# Designing a nanobody against the phosphodiesterase Gmr

The target was the cyclic di-GMP phosphodiesterase Gmr from an unclassified Methylibium, possibly just one domain of it.

Target sequence: MAEESGLIVPMGHWVLRQACEQLRAWSGTALGGISVAVNVSPVQLAQADFVDTVADVLHATGVDGSRLEFEITESTLMQDPEATLEMLRRLKGLGVRIAIDDFGTGYSSLGHLKRFPVDTLKIDRTFVRDLEADADDRELVRAILAMARSLRLHVVAEGVETEAQAAILAAMECPAFQGYLFARPADATVTAAWLQDRAATLAL

Starting nanobody, numbered sequentially along its chain: EVQLVESGGGVVQPGGSLRLSCVASRISLDGAIVAWYRQTPGNQRDWLATILPVDFKVYADSVKGRFTVSRDNAKNTVYLQMNSLRPEDTALYYCRDMGRKYWGQGTLVTVSS

Co-folded model of the target and the binder:
Amino acid sequence: MAEESGLIVPMGHWVLRQACEQLRAWSGTALGGISVAVNVSPVQLAQADFVDTVADVLHATGVDGSRLEFEITESTLMQDPEATLEMLRRLKGLGVRIAIDDFGTGYSSLGHLKRFPVDTLKIDRTFVRDLEADADDRELVRAILAMARSLRLHVVAEGVETEAQAAILAAMECPAFQGYLFARPADATVTAAWLQDRAATLAL
Amino acid sequence: EVQLVESGGGVVQPGGSLRLSCVASRISLDGAIVAWYRQTPGNQRDWLATILPVDFKVYADSVKGRFTVSRDNAKNTVYLQMNSLRPEDTALYYCRDMGRKYWGQGTLVTVSS
Repeated sequence: MAEESGLIVPMGHWVLRQACEQLRAWSGTALGGISVAVNVSPVQLAQADFVDTVADVLHATGVDGSRLEFEITESTLMQDPEATLEMLRRLKGLGVRIAIDDFGTGYSSLGHLKRFPVDTLKIDRTFVRDLEADADDRELVRAILAMARSLRLHVVAEGVETEAQAAILAAMECPAFQGYLFARPADATVTAAWLQDRAATLAL
Repeated sequence: EVQLVESGGGVVQPGGSLRLSCVASRISLDGAIVAWYRQTPGNQRDWLATILPVDFKVYADSVKGRFTVSRDNAKNTVYLQMNSLRPEDTALYYCRDMGRKYWGQGTLVTVSS
């Protein structure tokens, strides 16, 4: 809804600023090494000054761009692939990371996947949902992982809701998962406490 | 309505070749994840090959080296080239759009002398 009105442009700047402020607040703590992902809409990418806006926020907060990952959908790439490619190159020049969200849902924007300077593919939840019961989904995810390894892309599997799904993905050597099995969305204070508790546990 | 339509099946002698086509309507196969399967009577469908974006391809061991999957985006078509066919390749062959979970209706391949 906000994207349709163009309102997202000012809201997106606020979200970006808040993310970078939080990263700055975590610098010098046990959380100083983590990064944050921010969704980017087609409206934001269409703004001619978007890259300059990102650069300004990174400079104002002192945050290293590598701690920020922009998540962009396949459908966003479809709208103007050449213009999007140029914008992504400029964003990479700031050190930020780029992820393709909802990968594999059948949109054709990624026929030239090698050309886009992306770092991460996020496997859509529709392929993860039935992993235990559906051998076809298991083979599909295995193939996506092999492709990503060949292209030197990091993979995150989305929508992991059960330990069985996580175990299957781990057996395929999927490097990262996300979903409600591990943690639900929460504000920064709750998230920081949760992460610090898990870091202390793992150090034992 | 979205449809995947397989064609190119038929009767062929052992050692022969066939090329199957999977044509889509109402959706684009450009950049899609498309797989080929086959089914013999009384059995579940067996996965054969998948083509992913950037034309990355994976094959089942049973067909590796004999079958090749490819894509022609101008014709909105995915192909399965089948070489060195054997009697055990006799089956009903299906394509599937893996992301959208659509199946075709199948095309029959019979390998016999």

All structures and binding effects described here were computed, and none was measured.

## CDR2, CDR3 and the target's helical face

The first variant swapped binder Phe56 to Tyr and Arg96 to His. Phe56 had rested against target Ala146, Met147 and Ser150, while Arg96 formed a salt bridge with target Asp136. The pair was predicted to strengthen binding greatly and became the best design so far. Tyr56 kept the ring's contacts and added a hydrogen bond to the Ala146 backbone, while His96 only grazed Asp136. Binder Trp47 and Met98 picked up target Glu139. The salt bridge was apparently dispensable, though neither swap could be credited alone.

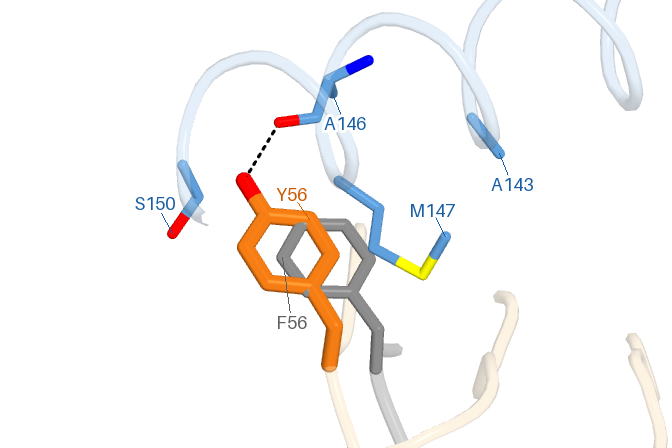
Phe56 to Tyr, with the old side chain gray, the new one orange, and target Ala143, Ala146, Met147 and Ser150 blue. Only one of the repeated predictions is pictured each time, with dashes for its possible hydrogen bonds; the text follows the consensus of the predictions, so the two can differ.

Next came Pro53 to Phe and Gly99 to Leu. Pro53 had touched target Leu110 and Met147, and Gly99 had skimmed the target's Gly104–Gly106 loop and Phe127. This was expected to reduce affinity sharply. Phe53 added target Phe103 and Leu99 reached target Phe127 and Leu140, but binder Val54 and Arg100 lost contacts. The added bulk may have displaced these neighbors.

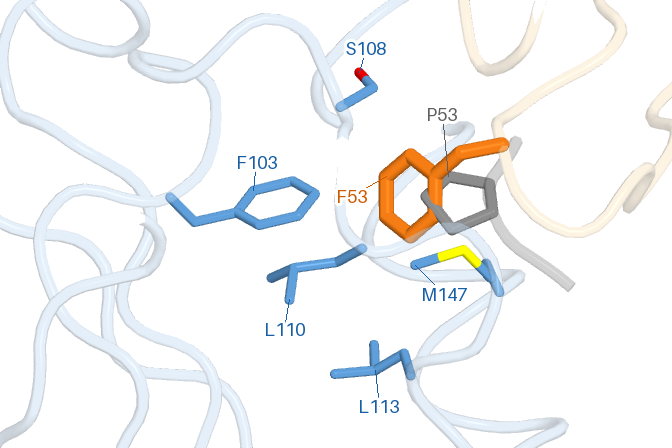
Pro53 to Phe near target Phe103, Leu110 and Met147.

Tyr56 to Glu and His96 to Ser replaced the ring lying along target Ala146, Met147 and Ser150 and the histidine near target Asp136. The prediction was strongly deleterious. Glu56 retained Met147 and hydrogen-bonded to Ser150, while Ser96 made no lasting contact. Lost aromatic packing plausibly outweighed a new salt bridge from binder Arg45 to Asp136.

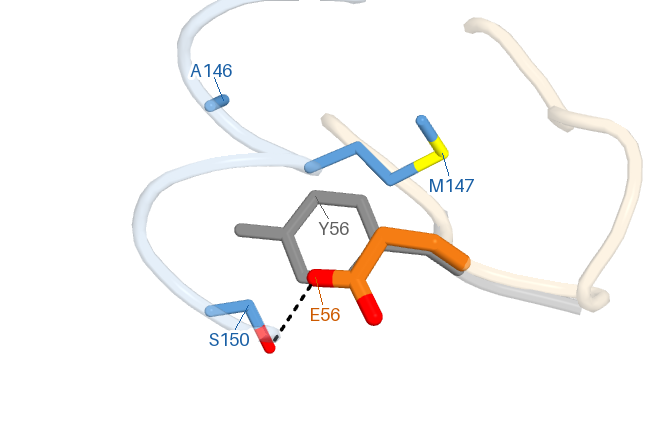
Tyr56 to Glu beside target Ala146, Met147 and Ser150.

Leu52 to Lys was combined with Arg100 to Tyr. Leu52 had nestled against target Ala143, Ile144 and Met147, and Arg100 had hydrogen-bonded to the backbone of target Gly106. The swaps were predicted to destabilize the complex severely. No reliable binding arrangement emerged, but placing a charge against that nonpolar patch was a likely cost.

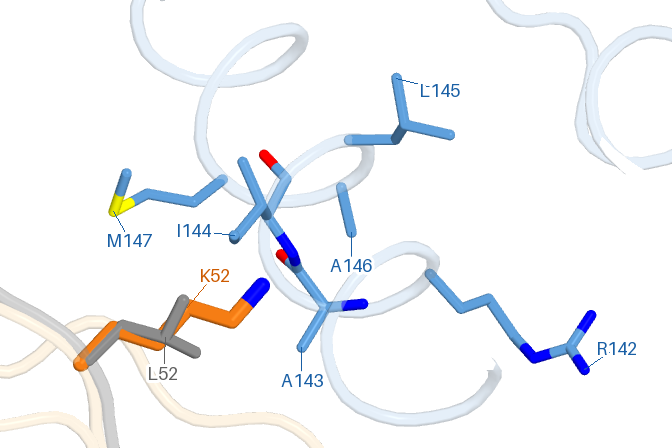
Leu52 to Lys, laid onto the earlier design's pose, near target Ala143, Ile144 and Met147.

Another variant carried Gly31 to Trp in CDR1 and Met98 to Phe. Gly31 had brushed target Ser109–Gly111, and Met98 had leaned on target Glu139 and Leu140. Binding was predicted to weaken greatly. The nanobody could not be placed with confidence, so crowding by the rigid rings was only a possible explanation.

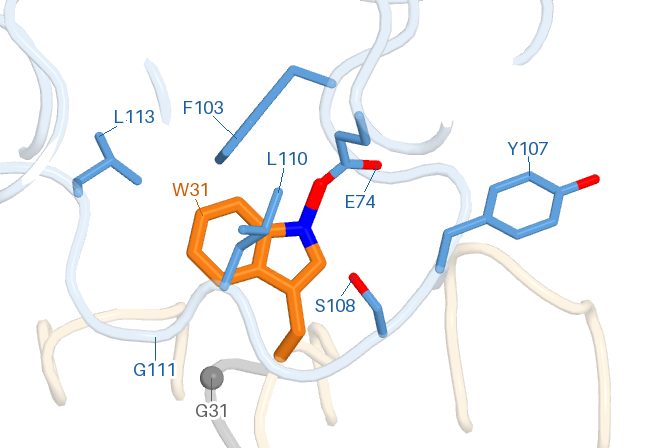
Gly31 to Trp near target Tyr107, Leu110 and Gly111.

Tyr56 to Val and Arg100 to His changed the residues that hydrogen-bonded to the target backbone at Ala146 and Gly106, respectively. A large reduction in affinity was expected. The new contacts were uncertain, although both shorter side chains may have fallen short of their partners.

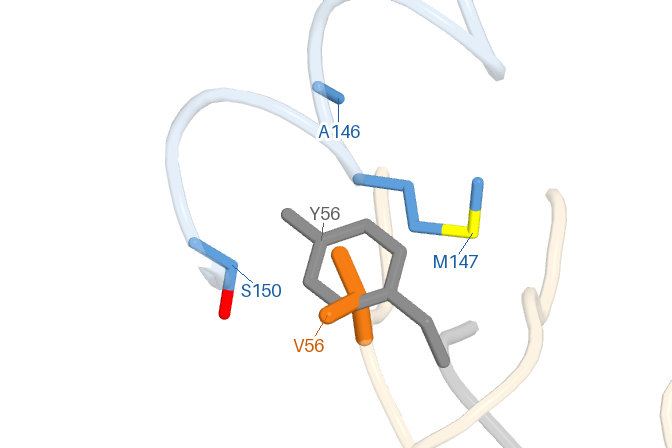
Tyr56 to Val beside target Ala146, Met147 and Ser150.

## The Gly111–Lys114 stretch and the nearby nonpolar patch

Val54 to Glu came with Tyr56 to Phe. Val54 had contacted target Leu113, Lys114 and Leu151, while Tyr56 lay along target Ala146, Met147 and Ser150. This variant was expected to enhance affinity and became the best design so far, carrying Glu54, Phe56 and His96 forward.

Glu54 hydrogen-bonded to the backbone of Leu113 and Lys114, touched target His112, and made a main-chain hydrogen bond with target Gly111. The target passes from loop into helix here, so the carboxylate probably capped exposed backbone NH groups, which valine cannot do. Phe56 gave up the hydroxyl's hydrogen bond but kept the packing. The contacts pointed toward Glu54, though it was not tested alone.

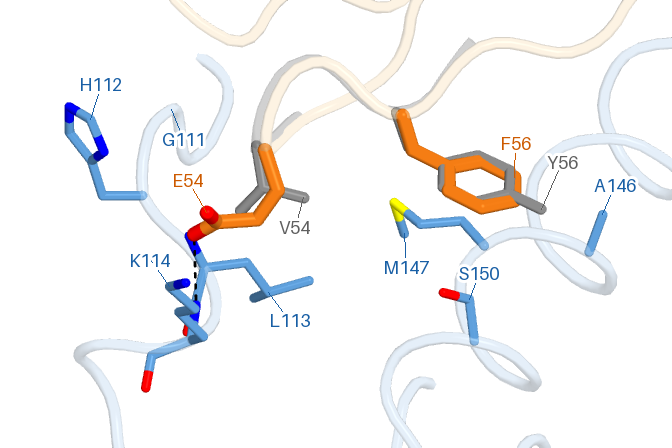
Val54 to Glu and Tyr56 to Phe with target Gly111–Lys114, Ala146, Met147 and Ser150.

Ile33 to Met was paired with Gly99 to Leu. Ile33 had sat against target Leu140 and Ile144, and Gly99 had scarcely reached target Gly104, Thr105 and Phe127. The combination was predicted to be highly deleterious. Met33 added target Leu110, and Leu99 met target Gly104, Tyr107 and Leu140, but binder Leu52, Arg100 and Lys101 lost contacts. As in the earlier Leu99 variant, extra packing seemed to come at the neighbors' expense.

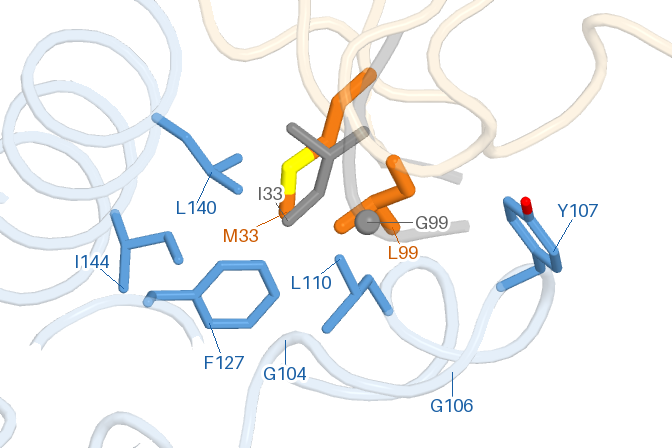
Ile33 to Met and Gly99 to Leu among target Tyr107, Leu110, Leu140 and Ile144.

Thr50 to Ser and Pro53 to Met altered a residue at the fringe of target Ala143 and the proline against target Leu110 and Met147. They were predicted to weaken binding. Ser50 stayed marginal, while Met53 traded Leu110 for target Leu113 and Leu151. Binder Glu54 lost its hydrogen bonds to target Gly111 and Leu113, suggesting that the rigid proline had helped position it.

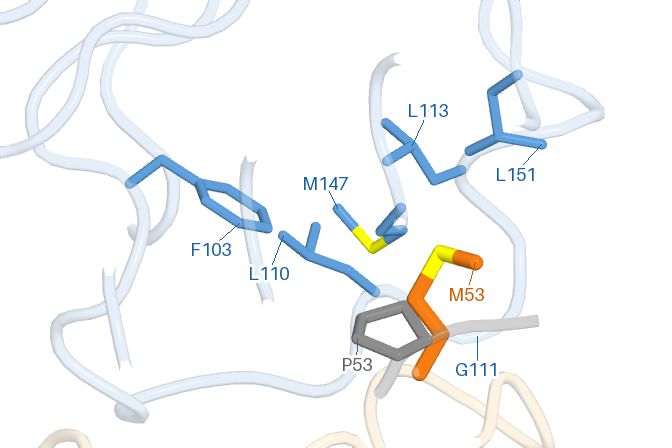
Pro53 to Met near target Leu110, Leu113, Met147 and Leu151.

Leu52 to Ala came with Phe56 to Tyr. Both old residues had touched target Met147, with Leu52 also covering target Ala143 and Ile144. Affinity was expected to fall. Ala52 reached only Met147, and Tyr56 packed as before without regaining its backbone hydrogen bond. Since tyrosine had been accommodated earlier, the lost leucine packing was the likelier cause.

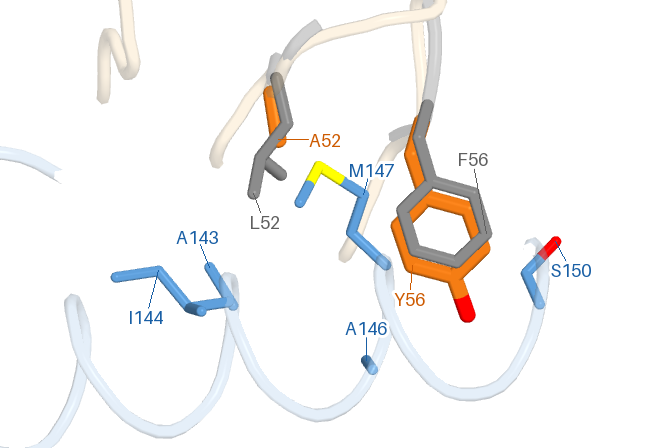
Leu52 to Ala and Phe56 to Tyr along target Ala143, Ile144, Met147 and Ser150.

## CDR1 and the target's loops and helices

Gly31 to Asn and Met98 to Trp replaced the glycine bordering target Ser109–Gly111 and the methionine on target Glu139 and Leu140. Substantial destabilization of the complex was predicted. There was no dependable pose to interpret, but both positions may have had little room for larger residues.

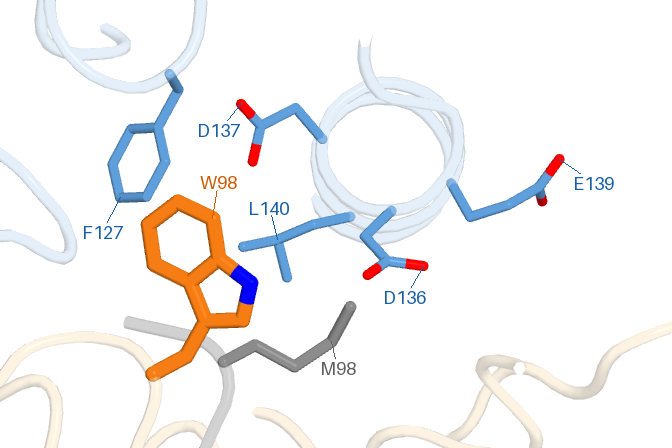
Met98 to Trp near target Phe127, Asp136, Glu139 and Leu140.

Ala32 to Ile changed a residue with no persistent target contact, and Leu52 to Ile reshaped the one on target Ala143, Ile144 and Met147. Together they were predicted to weaken binding markedly. The modelled placement was too uncertain to explain why, although branching next to the backbone can disturb a loop even when hydrophobicity is preserved.

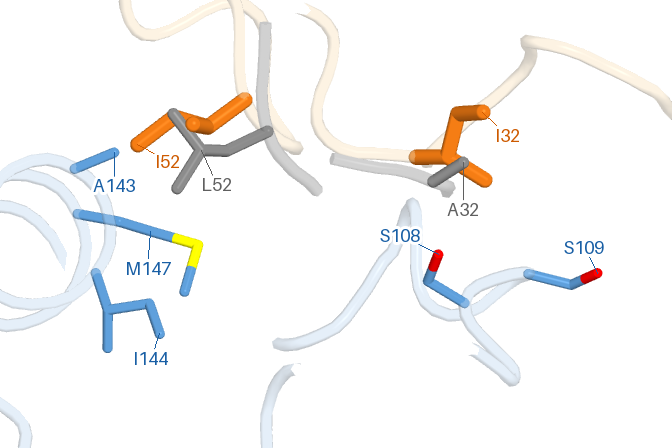
Ala32 to Ile and Leu52 to Ile with target Ser108, Ser109, Ile144 and Met147.

Phe56 to Leu and Arg100 to Leu followed. Phe56 had covered target Ala146, Met147 and Ser150, while Arg100 lay against target Gly106 and Tyr107. This variant was expected to reduce affinity greatly, and no trustworthy complex emerged. Leucine perhaps could replace neither the ring's flat surface nor arginine's polar reach.

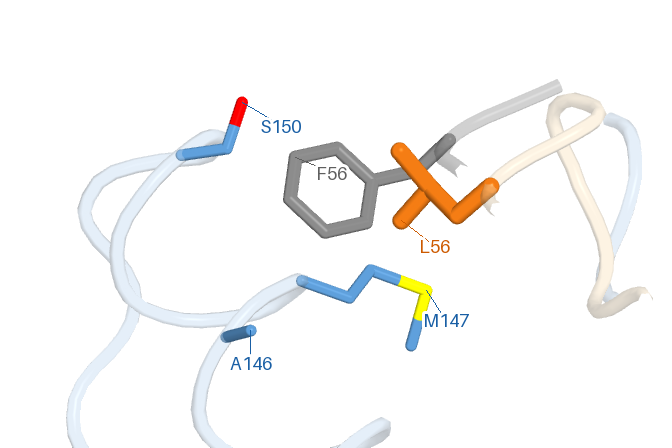
Phe56 to Leu beside target Ala146, Met147 and Ser150.

Glu54 to Phe and Phe56 to Asp exchanged chemistries between the acid at target Gly111–Lys114 and the ring at target Ala146, Met147 and Ser150. The exchange was predicted to be severely deleterious. Its geometry remained unresolved, but it presumably mismatched both sites, since phenylalanine cannot cap backbone NH groups and aspartate offers little nonpolar surface.

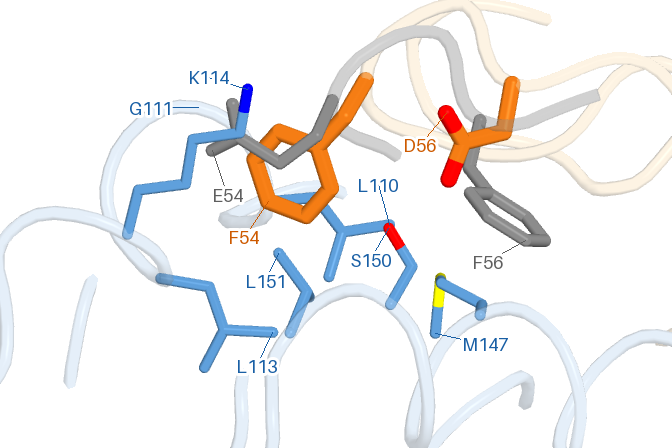
Glu54 to Phe and Phe56 to Asp near target Leu113, Lys114, Met147 and Ser150.

## The acidic patch and the CDR2 contacts

Glu54 to Thr was joined by Lys101 to Arg. Glu54 had engaged the target's Gly111–Lys114 backbone, while Lys101 touched target Phe127 and formed a salt bridge with target Asp137. The pair was predicted to destabilize the complex. Thr54 still touched Leu113 and Lys114 but lacked the hydrogen bonds. Arg101 kept the bridge and bonded to the backbone of target Thr126, yet approached the target's positively charged Arg129. Either the lost bonds or repulsion could have been responsible.

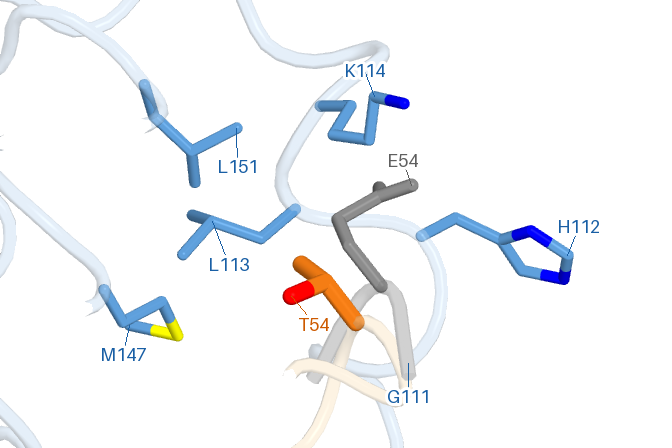
Glu54 to Thr beside target Gly111, His112, Leu113 and Lys114.

Val58 to Thr and Met98 to Trp changed a residue glancing off target Ala143 and Ala146 and the one against target Glu139 and Leu140. Much weaker binding was predicted. Thr58 settled against Ala143, and Trp98 spread over target Phe127, Asp136, Asp137 and Leu140. Hydrogen bonds from binder Tyr37 to Asp136 and binder Glu54 to target Gly111 disappeared, perhaps because the large ring shifted the interface.

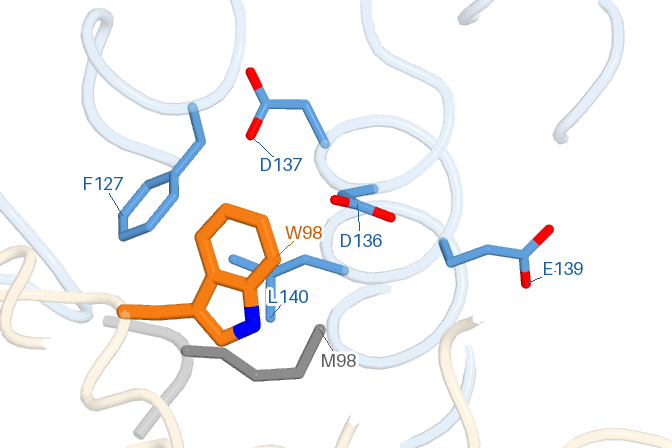
Met98 to Trp among target Phe127, Asp136, Asp137 and Leu140.

Ile33 to Trp and Leu52 to Trp enlarged the side chains that together covered target Leu140, Ala143, Ile144 and Met147. A steep loss of affinity was expected. No convincing pose was found, possibly because the rings overfilled an already occupied patch.

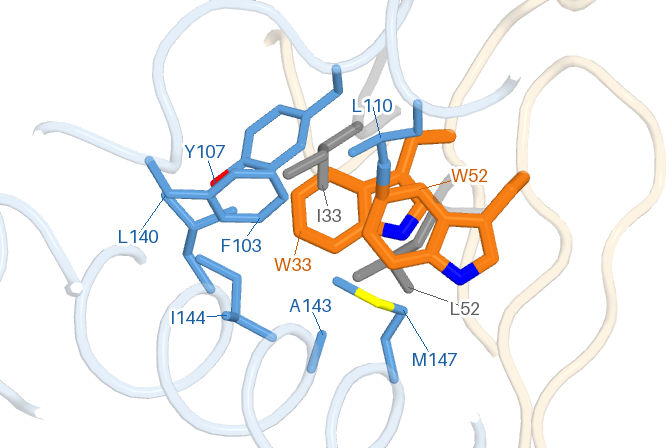
Ile33 to Trp and Leu52 to Trp near target Leu140, Ile144 and Met147.

Pro53 to Asp and Glu54 to Gly replaced the proline on target Leu110 and Met147 and the glutamate bonded to target Gly111, Leu113 and Lys114. They were predicted to destabilize the complex greatly. Asp53 hydrogen-bonded to the backbone of target His112, but Gly54 held no stable contact. That bond probably could not repay the lost packing, capping and loop rigidity.

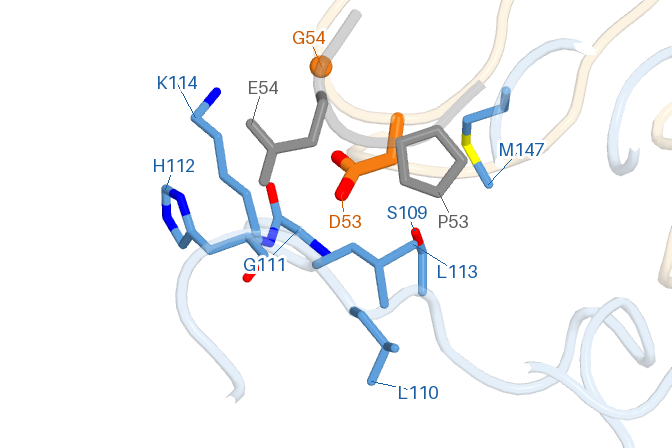
Pro53 to Asp and Glu54 to Gly along target Ser109–Lys114 and Met147.

## The whole interface

The best design overall differed from the start by Val54 to Glu and Arg96 to His. It was predicted to bind much more strongly than the starting nanobody, with moderate confidence in the modelled interface.

Final sequence: EVQLVESGGGVVQPGGSLRLSCVASRISLDGAIVAWYRQTPGNQRDWLATILPEDFKVYADSVKGRFTVSRDNAKNTVYLQMNSLRPEDTALYYCHDMGRKYWGQGTLVTVSS

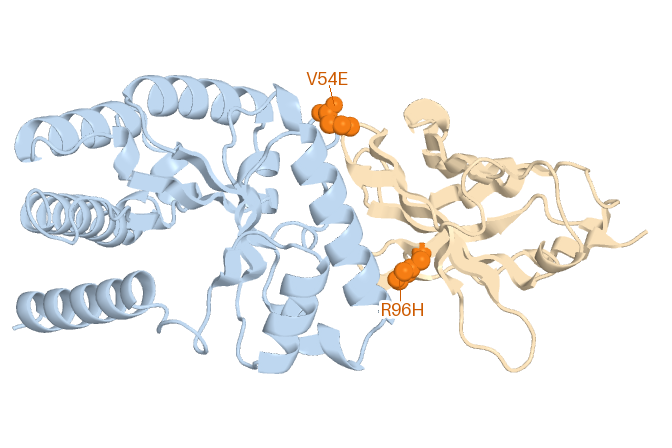
The final complex, with the target pale blue, the binder pale orange, and the Val54 to Glu and Arg96 to His side chains as orange spheres.

The predictions favored a nonpolar core of moderate size, with binder Ile33, Leu52, Pro53 and Met98 covering target Leu110, Leu140, Ala143, Ile144 and Met147. Beside it, they favored an aromatic ring at binder position 56 and a glutamate at 54 that could reach the backbone of target Leu113 and Lys114.

At the acidic patch, the preferred design placed binder Tyr37 on target Asp136, Lys101 on Asp137 and Trp47 on Glu139, with histidine at 96. Binder Arg100 lay along target Gly106 and Tyr107.

The predictions disfavored enlarging binder Gly31 or Gly99, putting large rings into the core, replacing Leu52 or Pro53, and removing the acid at 54 or the ring at 56. Because the swaps came in pairs, these single-position preferences remained inferences. Added contacts were repeatedly unhelpful in the predictions when they disturbed the neighboring loop residues.